The target is glutathione S-transferase from Pseudomonadota.

Target sequence: MPQDAAGRYETIQWVMFQMGGVGPMFGQLGFFNKFAGKDYEDKRPRDRYVADSKRLLDVLNQRLAGRTWIMGEAYTIADMAIFPWVRNLIGFYEAGDLVGIAGFPHVTRALQTFLGRPAVVRAVHIPRRDKVA

Starting binder sequence: MEYEDVDELEEEVYEDPEEAYRYAERRIRERVRDPEIARLLREALEAAREGIDADYFLQVMLESGEFEDEPDLSKEDIKFFLRLFRAFREARR

This is the structural model for those sequences.
Amino acid sequence: MPQDAAGRYETIQWVMFQMGGVGPMFGQLGFFNKFAGKDYEDKRPRDRYVADSKRLLDVLNQRLAGRTWIMGEAYTIADMAIFPWVRNLIGFYEAGDLVGIAGFPHVTRALQTFLGRPAVVRAVHIPRRDKVA
Amino acid sequence: MEYEDVDELEEEVYEDPEEAYRYAERRIRERVRDPEIARLLREALEAAREGIDADYFLQVMLESGEFEDEPDLSKEDIKFFLRLFRAFREARR
């Protein structure tokens, strides 16, 4: 996290982006694509969450253009909050084709950097088990 | 000044949150050798002060082995930070 106040607030804003946007929208897409909601005849709820997820991925992709991590060169809690959910979306929820993940090359590049971190390679529960609280 | 248990520091979060923050920051500086790990812990502490579920980030760091190379950071220190971050989050709410 940047040491000045503006950088600290921006890092927190990206954490809130995950908690208010990425987590809820990717999680709902997972419900409608992988879990009980996949058997619903009406696909309009799923398609809404696909659209919402694509908008969030586009925001992330623009932010990551020219940046190794969300805040730039340094790995921060913003990355720690966001990238496990991107991994879940593509992997466990199997929604990569639905959201057109190939169209977000900066996100996919950053995810590969995240997955290559030694701690992430060792971890047994990244992606997080979603503790629905 | 050292707090003798987590309950005492948790009360300080409500009574003098700036002093509780300074104590937590000093503890990180004293116990954590890797500047990146120290920085991530301070980021989590600041998130907790803003009401964010920051104990999640500490659990992620612990479970992913981020602390394996920290000889001065004990399990008791980790538990201490977990409770402290929750206290900051709850005091904000």

All structures and binding outcomes described here are computational predictions, not measurements.

## Variant 1: positions 24 and 43

Combining p.Ala24Gly and p.Glu43Gln gives a better predicted binder than the start, and both changes enter the working design. Binder Gln43, like the glutamate, rests against target Thr76 and Ile77 and hydrogen-bonds to the latter's backbone. Position 24 makes no stable contact in either form. The binder shifts and its Tyr56 reaches target Ala81, which may help, but neither change can be credited alone.

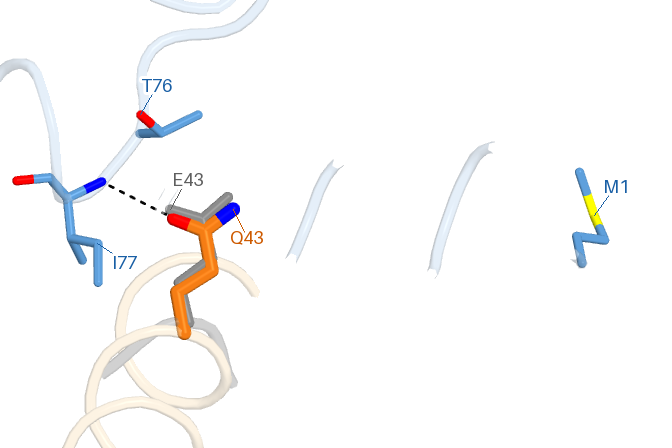
The p.Glu43Gln change, with the old side chain gray, the new one orange, and target Met1, Thr76 and Ile77 blue. Throughout, dashed lines are the polar contacts of just the one model drawn; the text goes by what most predictions agree on, which may be fewer bonds.

## Variant 2: positions 40 and 52

With p.Leu40Gln and p.Ile52Gly, predicted affinity is far lower than for the working design. Binder Leu40 normally lies against target Tyr75, Thr76 and Met80, and binder Ile52 against target Ile12, Val15 and Met19. The variant cannot be placed reliably, plausibly because both hydrophobic anchors are gone.

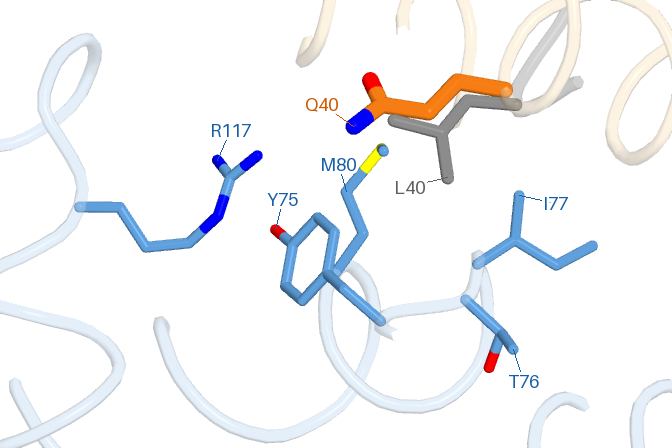
The p.Leu40Gln change, overlaid on the earlier pose, near target Tyr75, Thr76 and Met80.

## Variant 3: positions 57 and 68

The pair p.Phe57Ile and p.Glu68Asp leaves predicted affinity about the same and is not kept. Binder Ile57 retains target Ile77, Met80 and Ala81 but gives up Val15 and Met19. Binder Asp68 preserves the salt bridge to target Arg122. New contacts, including a hydrogen bond from binder Tyr56 to target Trp85, may offset the losses.

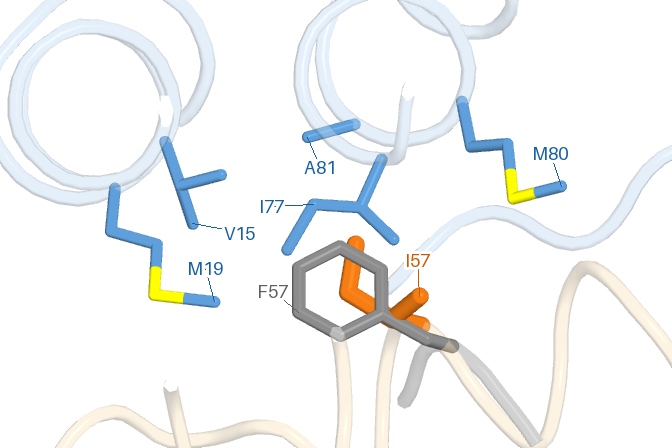
The p.Phe57Ile change among target Val15, Met19, Ile77, Met80 and Ala81.

## Variant 4: positions 57 and 69

A variant carrying p.Phe57Tyr and p.Asp69Thr is inferior by the score. Binder residue 57 loses target Val15 and Met19, while binder residue 69 no longer grazes target Arg122. The binder also moves, and its Tyr56 leaves target Ala81. The added hydroxyl may suit this nonpolar patch poorly, although its effect is not isolated.

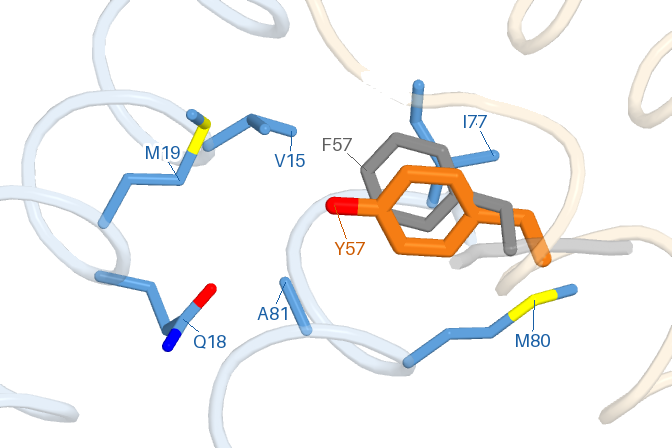
The p.Phe57Tyr change beside target Val15, Met19 and Met80.

## Variant 5: positions 52 and 61

Together, p.Ile52Thr and p.Met61Tyr make a far poorer predicted binder. No dependable pose emerges. Threonine brings polarity to a position facing hydrophobic target Ile12, Val15 and Met19, and tyrosine puts a rigid ring where flexible methionine meets target Met80. Either could be responsible.

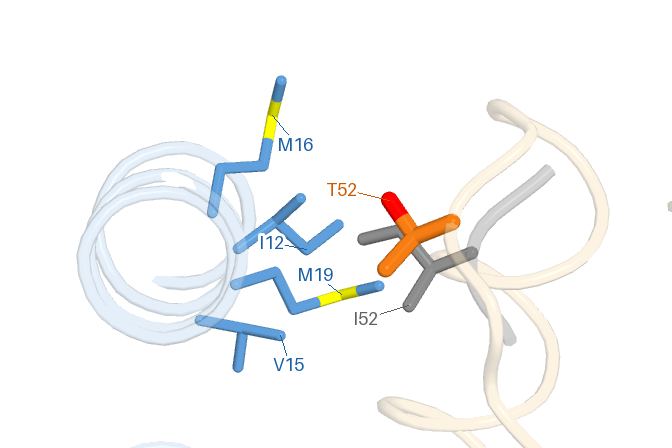
The p.Ile52Thr change near target Ile12, Val15, Met16 and Met19.

## Variant 6: position 57

Predicted affinity is far lower with p.Phe57Trp alone. The tryptophan keeps target Val15 and Ile77 but loses Met19, Met80 and Ala81, and binder Ile52 parts from target Ile12. The larger ring probably fails to fit, showing how extra hydrophobic bulk can cost contacts.

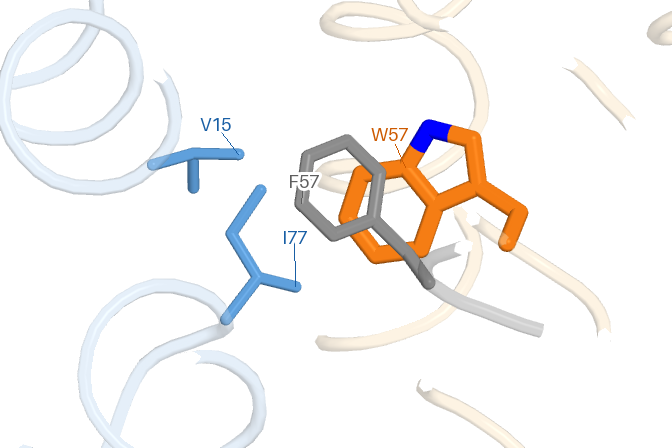
The p.Phe57Trp change by target Val15 and Ile77, with the old binder overlaid on the new pose.

## Variant 7: positions 43 and 68

The combination of p.Gln43Leu and p.Glu68Met is far inferior by the score. Its placement is uncertain, so chemistry offers only suggestions. A leucine side chain cannot hydrogen-bond to the backbone of target Ile77, and methionine cannot form a salt bridge with target Arg122.

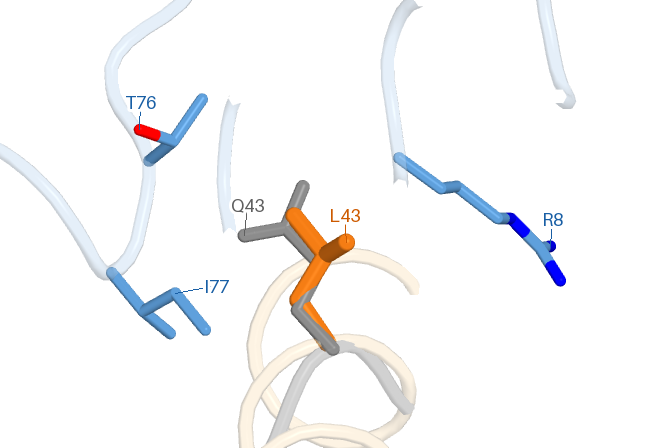
The p.Gln43Leu change near target Arg8, Thr76 and Ile77.

## Variant 8: position 64

With p.Ser64Glu, predicted affinity is essentially unchanged, and the working design stands. Serine only brushes target Ala119, Val120 and Ala123. Glutamate forms a salt bridge with target Arg87, touches Phe114 and shares a backbone hydrogen bond with Val120. Binder Glu68 meanwhile loses its salt bridge. The cost of stripping water from the new charge may cancel the gains.

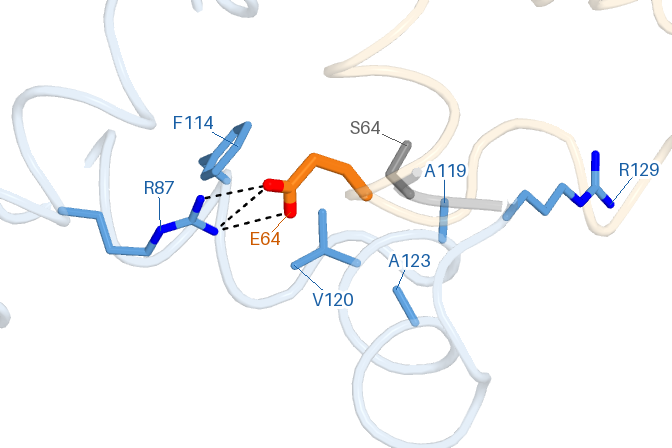
The p.Ser64Glu change beside target Arg87, Phe114 and Val120.

## Variant 9: position 68

Introducing p.Glu68Trp yields a much poorer predicted binder. The salt bridge to target Arg122 dwindles to a glancing contact. The binder also repositions, with its Ile52, Tyr56 and Phe57 losing target Val15, Ala81 and Met80, respectively. This wider disturbance may matter more than the missing charge.

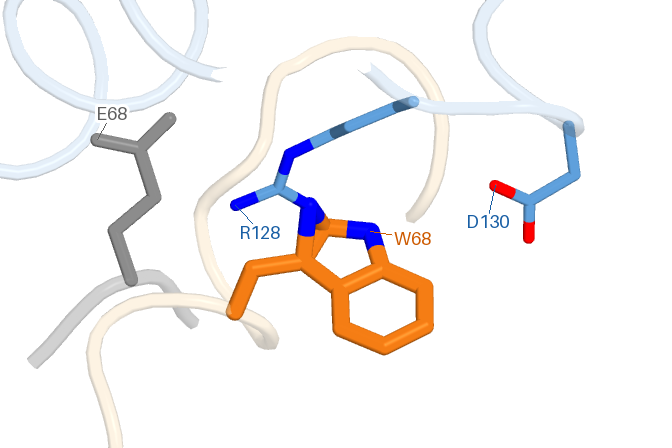
The p.Glu68Trp change by target Arg128 and Asp130, with the old binder overlaid on the new pose.

## Variant 10: positions 52 and 57

Pairing p.Ile52Val with p.Phe57Tyr makes predicted affinity far lower. The shorter binder Val52 no longer reaches target Ile12. Binder Tyr57 gains a hydrogen bond to target Gln18 but loses Met19, Ile77 and Met80. The polar bond apparently cannot replace the nonpolar packing lost across both positions.

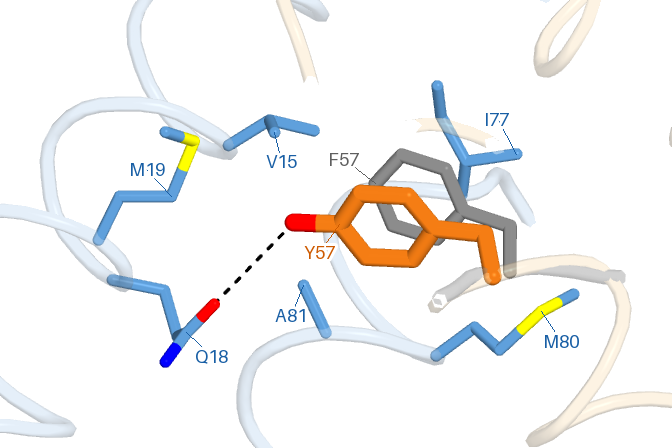
The p.Phe57Tyr change among target Gln18, Met19, Ile77 and Met80.

## Variant 11: positions 40 and 65

The variant with p.Leu40Gln and p.Gly65Ala is far inferior by the score. It has no trustworthy pose. Glutamine may weaken packing around target Tyr75, while alanine may restrict the binder loop whose glycine backbone hydrogen-bonds to target Arg122.

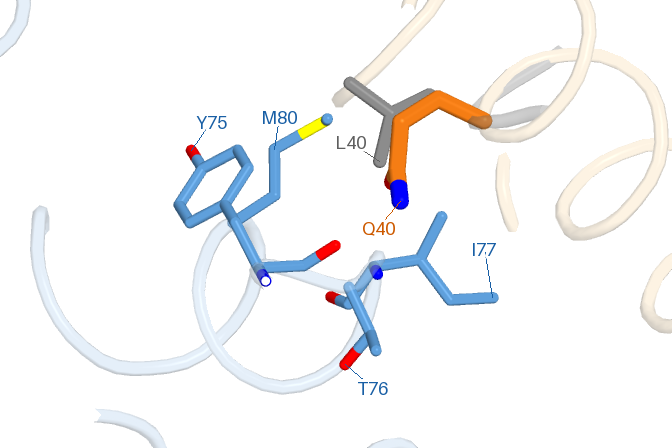
The p.Leu40Gln change, superimposed on the earlier pose, beside target Tyr75, Thr76 and Met80.

## Variant 12: positions 54 and 86

Applying p.Ala54Pro and p.Arg86Leu produces a poorer predicted binder. Neither position holds a steady target contact before or after, yet the pose changes and binder Phe57 loses target Met80 and Ala81. Proline may distort the helix carrying that phenylalanine, though the other change could also contribute.

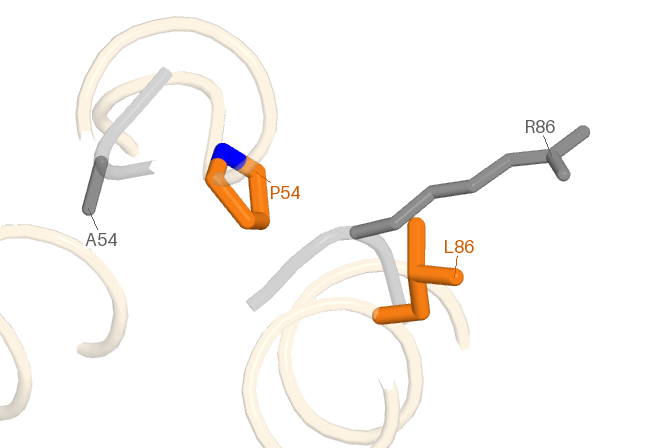
The p.Ala54Pro and p.Arg86Leu changes, with no target residue close enough to draw.

## Variant 13: position 64

The single change p.Ser64Tyr is superior by the score and joins the working design. Where serine hardly reaches the target, tyrosine lies against target Pro84, Phe114 and Val120 and hydrogen-bonds to Arg87. A ring with a polar tip seems well matched to this mixed surface. Binder Glu68 loses its salt bridge to target Arg122, so that pairing appears dispensable.

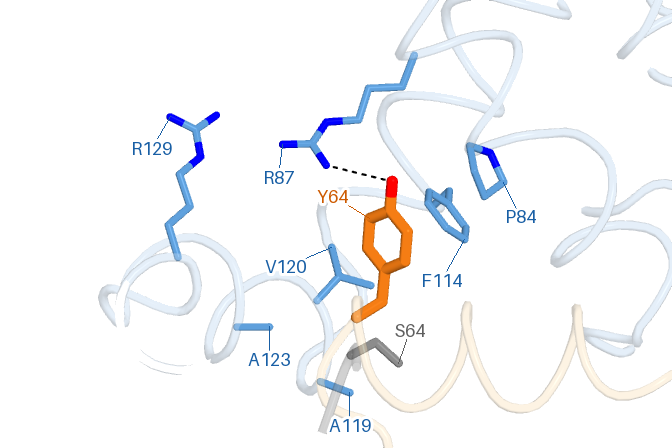
The p.Ser64Tyr change among target Pro84, Arg87, Phe114 and Val120.

## Variant 14: position 40

On its own, p.Leu40Gln gives far lower predicted affinity than the updated working design. Glutamine keeps target Met80 but loses Tyr75 and Thr76, and binder Phe57 also separates from target Met80. Isolating the change supports a need for nonpolar packing here and suggests it could account for much of the decline in variants 2 and 11.

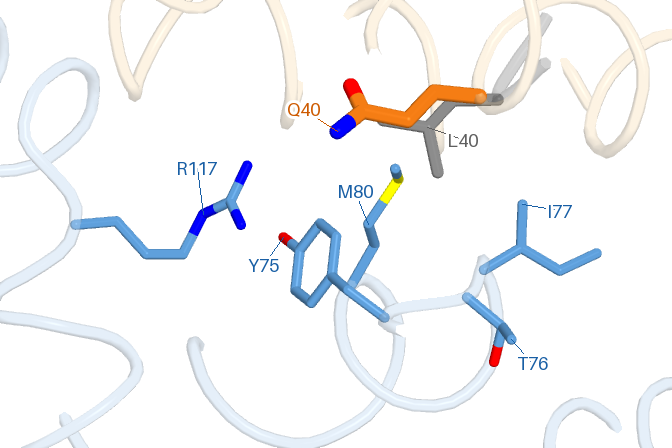
The p.Leu40Gln change near target Tyr75, Thr76 and Met80.

## Variant 15: position 66

With p.Glu66Ile, the design is a poorer predicted binder. It trades a salt bridge to target Arg117 for contact with target Met80, while binder Phe57 leaves that methionine and gains target Met19. The charge pair is probably worth more than this redistributed packing.

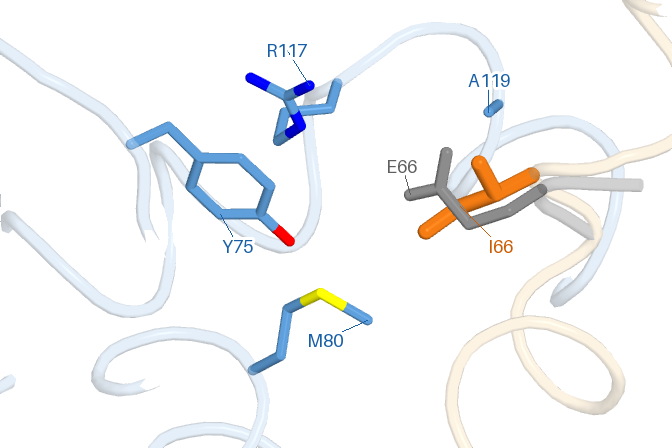
The p.Glu66Ile change beside target Met80 and Arg117.

## Variant 16: position 39

Predicted affinity is lower after p.Arg39Phe. Binder Arg39 hydrogen-bonds to the backbone of target Tyr75, whereas phenylalanine leans on target Met1 and Gln3. Contact with a possibly mobile chain end seems a poor substitute for that bond.

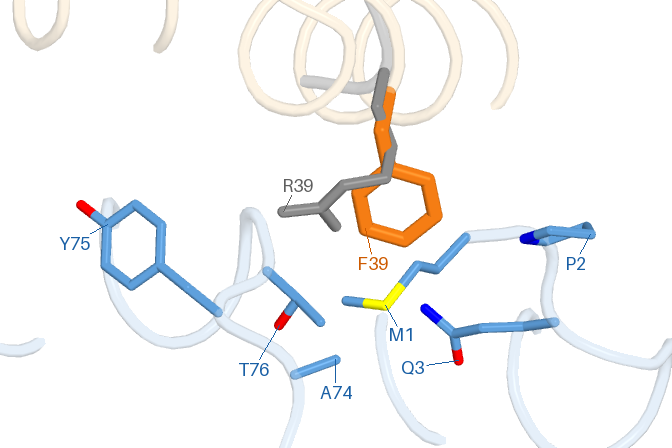
The p.Arg39Phe change near target Met1, Gln3 and Tyr75.

## Variant 17: positions 2 and 47

Combining p.Glu2Ala and p.Ala47Met leaves the design far inferior by the score. Binder position 2 stays out of the interface. Binder Ala47 skims target Ile12 and Ile77, and its replacement settles against the former. These contacts do not explain so large a decline.

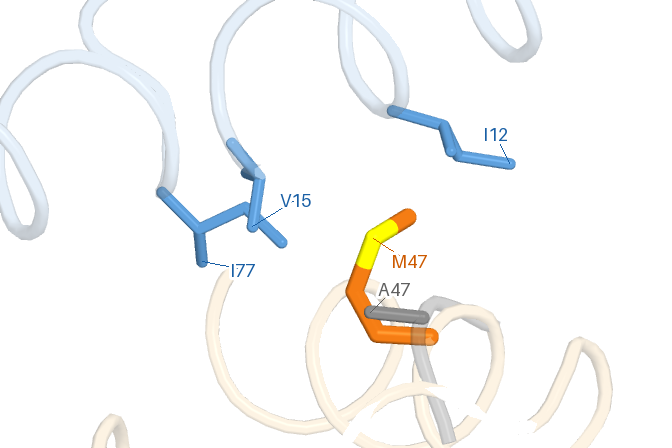
The p.Ala47Met change beside target Ile12, Val15 and Ile77.

## Variant 18: positions 37 and 84

With p.Ile37Val and p.Leu84Ile, predicted affinity is higher, and both changes are carried forward. Neither binder position has a lasting target contact in either form, although binder Glu50 now meets target Ile12. Repacking of the binder's helices is a possible cause, but the contacts do not establish it.

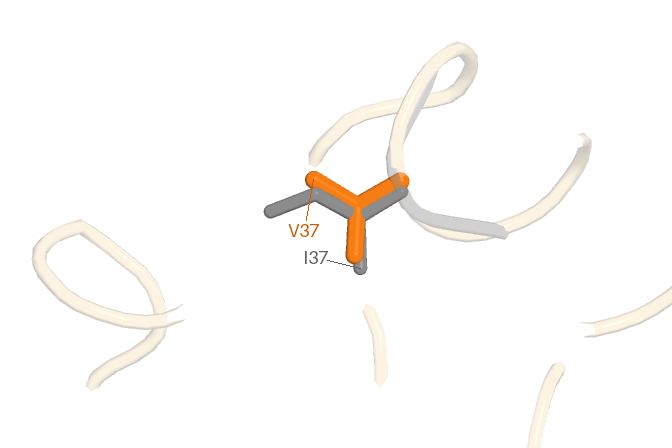
The p.Ile37Val change, with no target residue near enough to show.

## Variant 19: positions 52 and 64

The pair p.Ile52Tyr and p.Tyr64Phe gives a far poorer predicted binder than the working design. Binder Tyr52 keeps target Ile12 and Met16 but loses Val15 and Met19. Binder Phe64 retains most of the ring's packing but loses target Val124 and the hydrogen bond to Arg87. Poor fit at 52, the missing hydroxyl at 64, or both may be responsible.

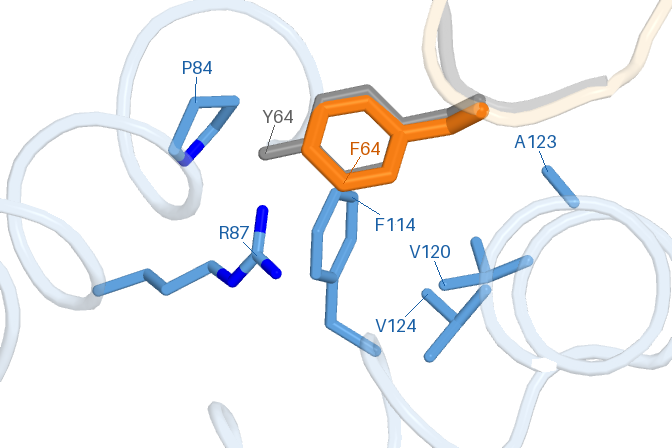
The p.Tyr64Phe change among target Pro84, Arg87, Phe114 and Val124.

## The resulting design

The best design carries p.Ala24Gly, p.Ile37Val, p.Glu43Gln, p.Ser64Tyr and p.Leu84Ile. Its predicted affinity is far higher than that of the start, and its interface is modelled with confidence.

Final binder sequence: MEYEDVDELEEEVYEDPEEAYRYGERRIRERVRDPEVARLLRQALEAAREGIDADYFLQVMLEYGEFEDEPDLSKEDIKFFLRIFRAFREARR

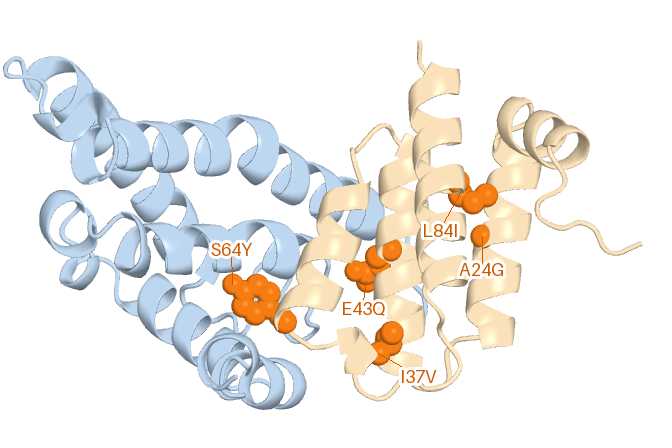
The final complex, with the target pale blue, the binder pale orange, and side chains that differ from the start as orange spheres.

## What this target wants

The predictions favor a closely fitted hydrophobic center. Binder Leu40 covers target Tyr75, Thr76 and Met80, while binder Ile52 covers target Ile12, Val15, Met16 and Met19. Binder Tyr56, Phe57, Val60 and Met61 gather around target Met80 and Ala81, and isoleucine also appears tolerable at 57. Tyrosine at binder position 64, the only gain traced to a single change, extends the packing to target Phe114 and hydrogen-bonds to target Arg87.

Around this center, the predictions favor polar partners: binder Arg39 and Gln43 for the backbone of target Tyr75 and Ile77, and binder Glu66 for target Arg117.

In the binder, they disfavor glutamine at 40, tryptophan at 57 or 68, phenylalanine at 39 and isoleucine at 66. Paired changes also caution, less conclusively, against replacing Ile52 or introducing leucine at 43, methionine at 47, proline at 54 or tyrosine at 57.